Interviewer: The target is a 3-hydroxyacyl-ACP dehydratase from Bacteroidota, possibly one domain of it: MLKFIPQRYPVVMIDTLIDCNEKETRTSLTIEPDNMFSENGIFTEAGLMENIAQTAASKVGYECMLLNKPVPPGFIGAVKNLQVFQFPKVGDTINTRISIENEVFGITLISGSVFLNGQEIASAEMKIVLNGTTL

The starting nanobody, numbered sequentially rather than by an antibody scheme, is: QVQLVESGGGLVQAGGSLRLSCVVSGSTISKHVMGWYRQAPGKQRELVAAILASGSTHYVDSVKGRFTISKDNAKKTVYLQMNSLKPEDTADYFCNLLILVYYGTSVWGQGTQVTVSS

Where does it sit?

Designer: CDR2 lies along the target strand bearing Leu17, Ile18 and Asp19, while CDR1, CDR3 and the framework meet the helix running from Gln54 to Leu66. All structures and binding effects here are computed, with no experimental measurements behind them.

Interviewer: True or false: the S54Y mutant is predicted to bind less tightly than the starting design.

Designer: True. Ser54 in CDR2 hydrogen-bonds to the target's Ile18 backbone and to Asp19. Tyrosine keeps only packing against Ile18, and the pose shifts, probably because the ring cannot fit where serine does. The starting design remains our template, the best so far.

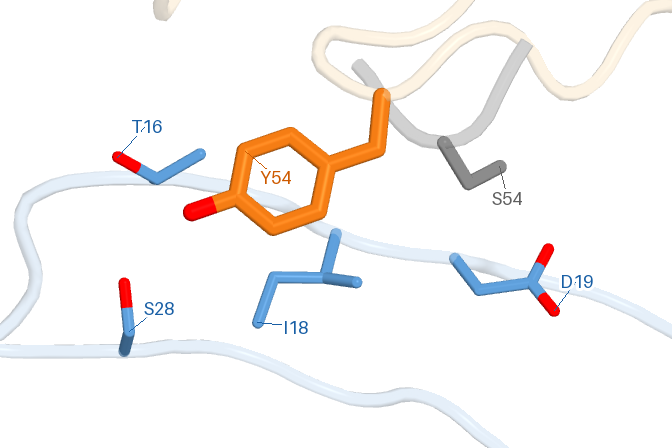
S54Y near target Ile18 and Asp19, with the old side chain gray, the new one orange and target residues blue. Each close-up shows one of several predicted models, with close polar atoms joined by dashes; the discussion ignores those that don't recur across predictions.

Interviewer: Would swapping the template for the L52E, Y103R mutant improve predicted binding?

Designer: No, it's a setback. In CDR2, Glu52 gains a hydrogen bond to target Tyr62 but gives up leucine's contact with Leu17. The binder's Ser54 and Ser56 both lose their bonds to target Asp19, possibly because another acid sits nearby. Position 103 in CDR3 makes no steady contact either way.

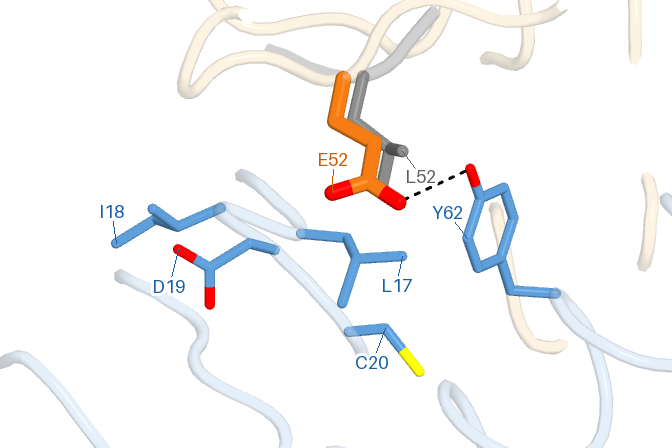
L52E beside target Leu17, Asp19 and Tyr62.

Interviewer: Which way does predicted affinity move with A53G?

Designer: Sharply downward. Gly53 gains a backbone hydrogen bond to target Leu17, but alanine's packing on Ile18 goes, and the binder's Ser54 loses Asp19. The methyl group may help hold CDR2 in position.

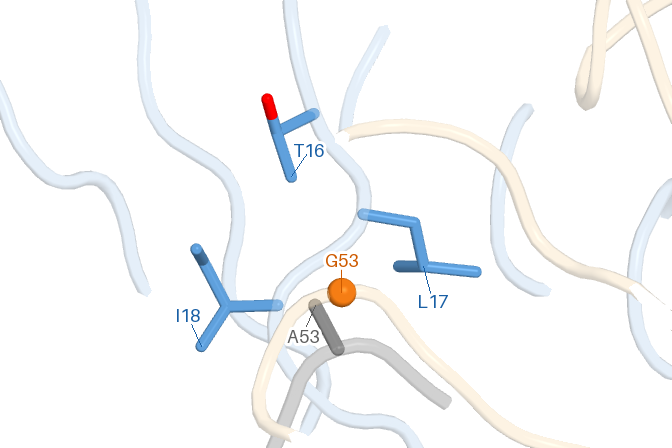
A53G beside target Thr16, Leu17 and Ile18.

Interviewer: True or false: L52G with S56T is predicted to bind less tightly than the template.

Designer: True, by a wide margin, and no reliable pose emerges. Glycine removes the side chain that covers target Leu17, Asp19 and Tyr62, while threonine adds a branch to an Asp19 partner. Either could be responsible.

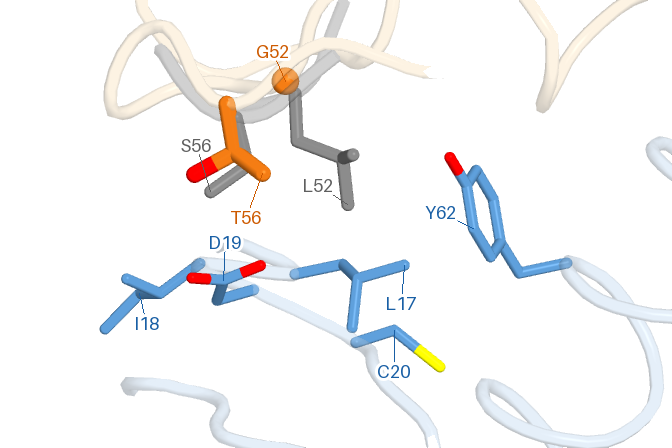
L52G and S56T laid onto the earlier pose, near target Leu17, Asp19 and Tyr62.

Interviewer: Would Y103R alone be a predicted improvement?

Designer: Yes, and it becomes the template. Where tyrosine has no steady contact, Arg103 grazes target Gln7, Arg8 and Val71. The framework's Tyr37 and Leu47 also pick up target Met65, though these contacts hardly explain the gain. The result points to L52E as the liability in the earlier pair.

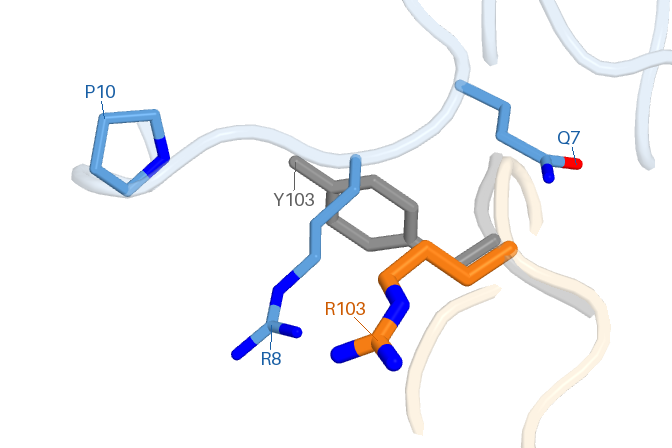
Y103R near target Gln7, Arg8 and Pro10.

Interviewer: Where does predicted affinity go with S54R and L100P?

Designer: Far downward, with no dependable pose. Arginine might seem suited to target Asp19, but it replaces a compact, hydrogen-bonded serine. Leu100 has no steady contact in this template, yet proline could distort CDR3. The effects can't be separated.

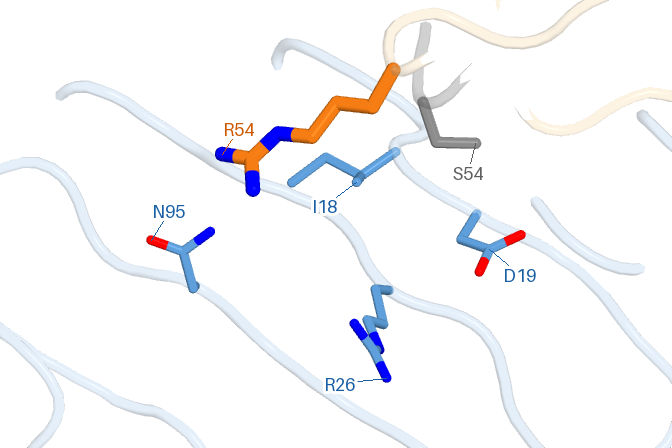
S54R near target Ile18, Asp19 and Arg26.

Interviewer: True or false: A50S with L52V is predicted to weaken binding.

Designer: False; it's roughly equal, so the template stays. Ser50 hydrogen-bonds to target Tyr62, which alanine only brushes. Val52 keeps Asp19 and Tyr62 but no longer reaches Leu17. The gain and loss may cancel.

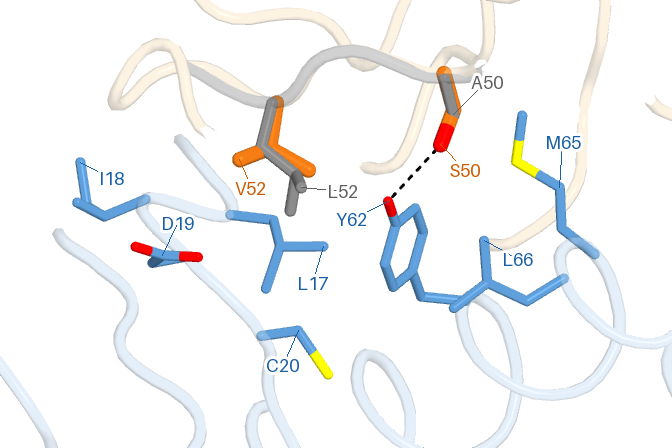
A50S and L52V near target Leu17, Asp19, Tyr62 and Met65.

Interviewer: Would switching to R103Q with G104F improve predicted binding?

Designer: No, it's a lateral change, and neither is kept. Gln103 bonds to the target's Tyr9 backbone. Phe104 spreads across target Ser58, Gly61, Tyr62, Met65 and Val71, whereas glycine only grazes Val71. But the binder's Val33 and Tyr37 lose their packing on that helix, so the ring seems to trade one set of contacts for another.

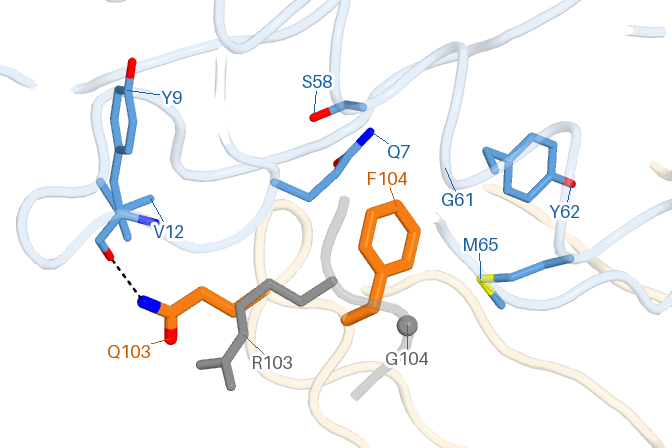
R103Q and G104F near target Tyr9, Tyr62 and Met65.

Interviewer: Which direction does predicted affinity take with S54D and H58F?

Designer: Steeply downward. Asp54 keeps the backbone-to-backbone bond with target Ile18 but puts a negative charge beside Asp19, which also loses its bond from the binder's Ser56. Phe58 rests on target Leu66, as histidine does. Repulsion is a plausible cause, though H58F may contribute.

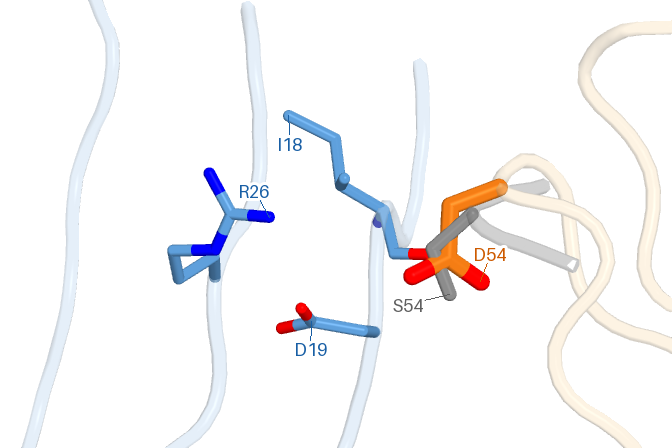
S54D near target Ile18, Asp19 and Arg26.

Interviewer: True or false: Y102L with T105E is predicted to bind less tightly than the template.

Designer: False; it binds more tightly in the model, and both mutations carry forward. In CDR3, Tyr102 touches target Tyr9, Ile14 and Ala57. Leu102 nestles among Val12, Ile14, Gln54, Ala57 and Ser58, with a backbone bond to Gln7. Position 105 has no steady contact before or after. Leucine may fit this pocket better, but the pair shares the credit.

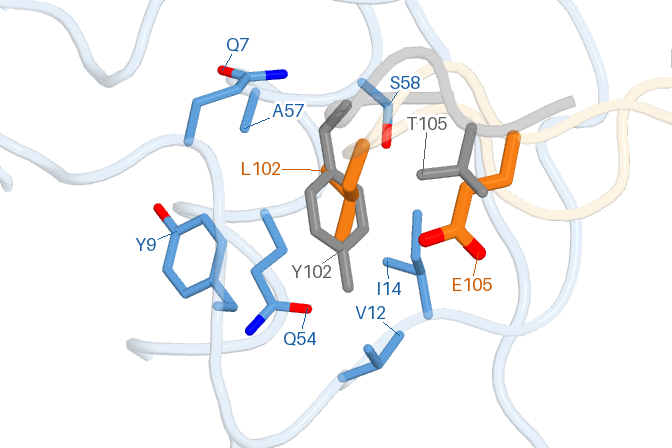
Y102L and T105E with target Gln7, Val12, Ile14, Gln54 and Ala57.

Interviewer: Would L52F with L98E be a predicted step up from this template?

Designer: No, a large setback. Phe52 meets the same target residues as leucine, and Glu98 in CDR3 still lies against target Met65, so those contacts don't explain it. The ring may crowd its site, or the acid may be poorly placed against methionine.

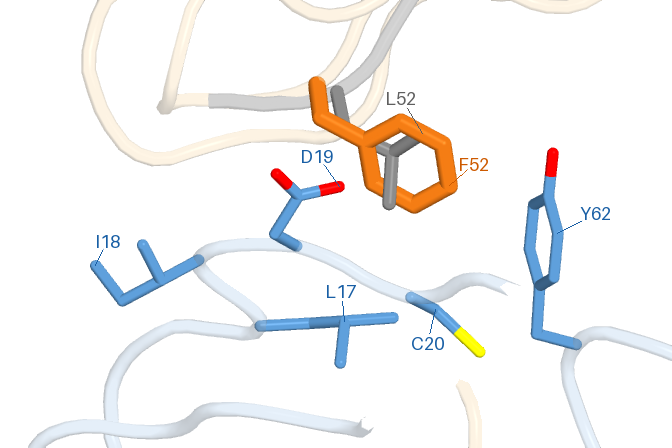
L52F near target Leu17, Asp19, Cys20 and Tyr62.

Interviewer: How does predicted affinity move with S54D by itself?

Designer: Downward. Asp54 forms a salt bridge with target Arg26, but loses serine's side-chain hydrogen bonds and sits close to the like charge of Asp19. The bridge apparently can't repay that cost.

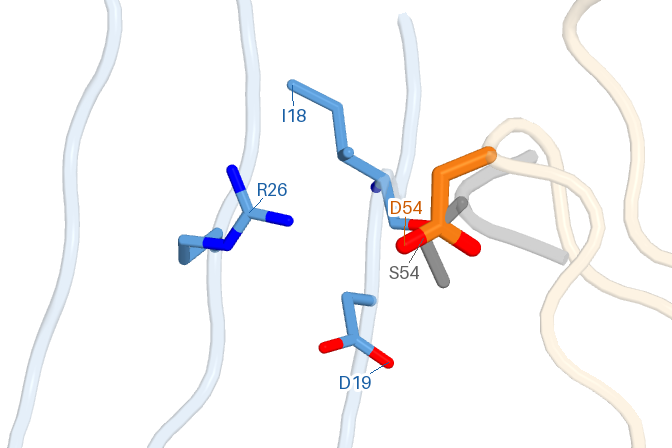
S54D beside target Ile18, Asp19 and Arg26.

Interviewer: True or false: S54L with S106N is predicted to loosen binding.

Designer: True. Leu54 still touches target Ile18, but all of serine's hydrogen bonds disappear. Position 106 in CDR3 makes no steady contact in either form, so I suspect the lost bonds, as with tyrosine.

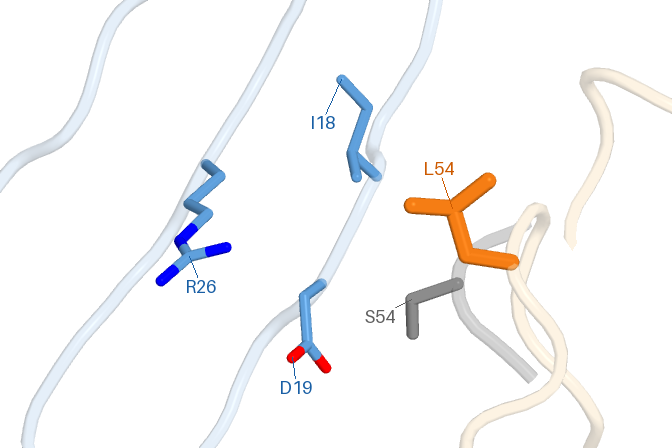
S54L near target Ile18, Asp19 and Arg26.

Interviewer: Would trading the template for the N96R, L100Q mutant improve predicted binding?

Designer: Yes, and it becomes the new template. In CDR3, Arg96 lies against target Met65, which asparagine only skims. Gln100 has less contact with target Val12 than leucine does, and the binder's Val101 regains target Leu17. Arginine's long chain may help cover the methionine, but neither mutation is tried alone.

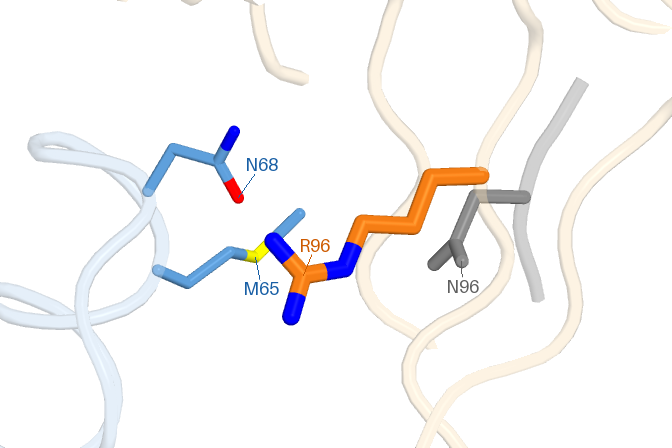
N96R near target Met65 and Asn68.

Interviewer: Which way does predicted affinity go with R96W and L102D?

Designer: Downward. Trp96 still contacts target Met65, but the binder's Val33 and Tyr37 let go of it. Asp102 bonds to the backbone of target Met13 and Ile14 while losing leucine's contacts with Gln7, Gln54, Ala57 and Ser58. A charge probably suits that pocket poorly, though tryptophan's bulk could also matter.

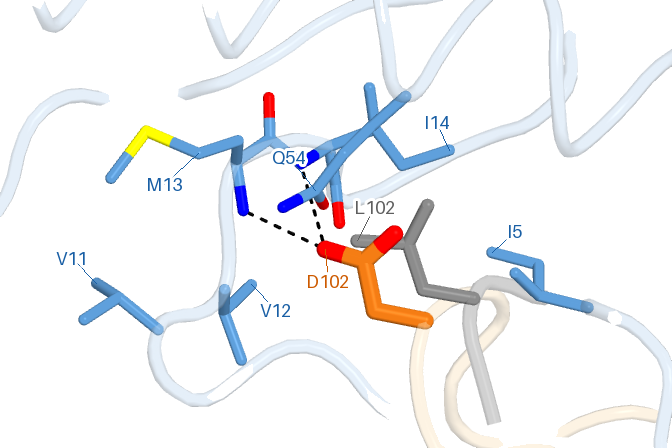
L102D near target Met13, Ile14 and Gln54, with the old binder laid onto the new pose.

Interviewer: Which design comes out best overall?

Designer: The one carrying N96R, L100Q, Y102L, Y103R and T105E, all in CDR3. It is predicted to bind far better than the start, with a confidently modelled interface: QVQLVESGGGLVQAGGSLRLSCVVSGSTISKHVMGWYRQAPGKQRELVAAILASGSTHYVDSVKGRFTISKDNAKKTVYLQMNSLKPEDTADYFCRLLIQVLRGESVWGQGTQVTVSS

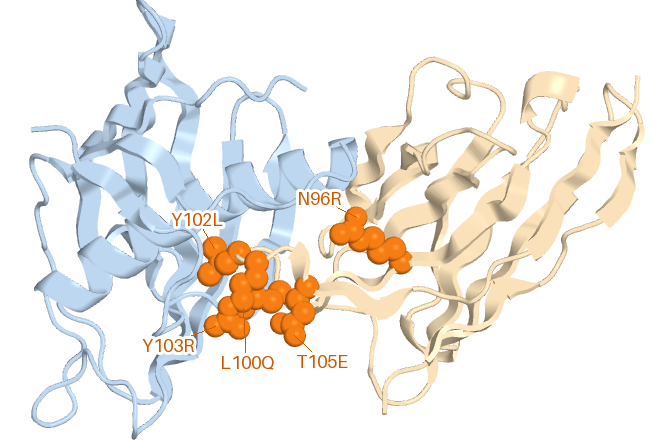
The final complex, with the target pale blue, the binder pale orange and side chains that differ from the start as orange spheres.

Interviewer: So what does this target want from a binder?

Designer: Along the target's Leu17 to Asp19 strand, the predictions favor an intact CDR2: a medium aliphatic side chain at 52, alanine at 53, and small hydroxyls at 54 and 56 to bond with Asp19.

On the helix, they favor the binder's Val33 and Val101 against target Tyr62, with Tyr37, Leu98 and Arg96's long chain covering Met65. Leucine at 102 suits the pocket by target Ile14 and Ala57, and arginine beats tyrosine at 103.

They disfavor acids near target Asp19, bulk at 54 and glycine at 53. Less certainly, since these come in pairs, avoid glycine or phenylalanine at 52 and acids at 98 or 102. Extra contacts appear to offer little when they displace existing ones.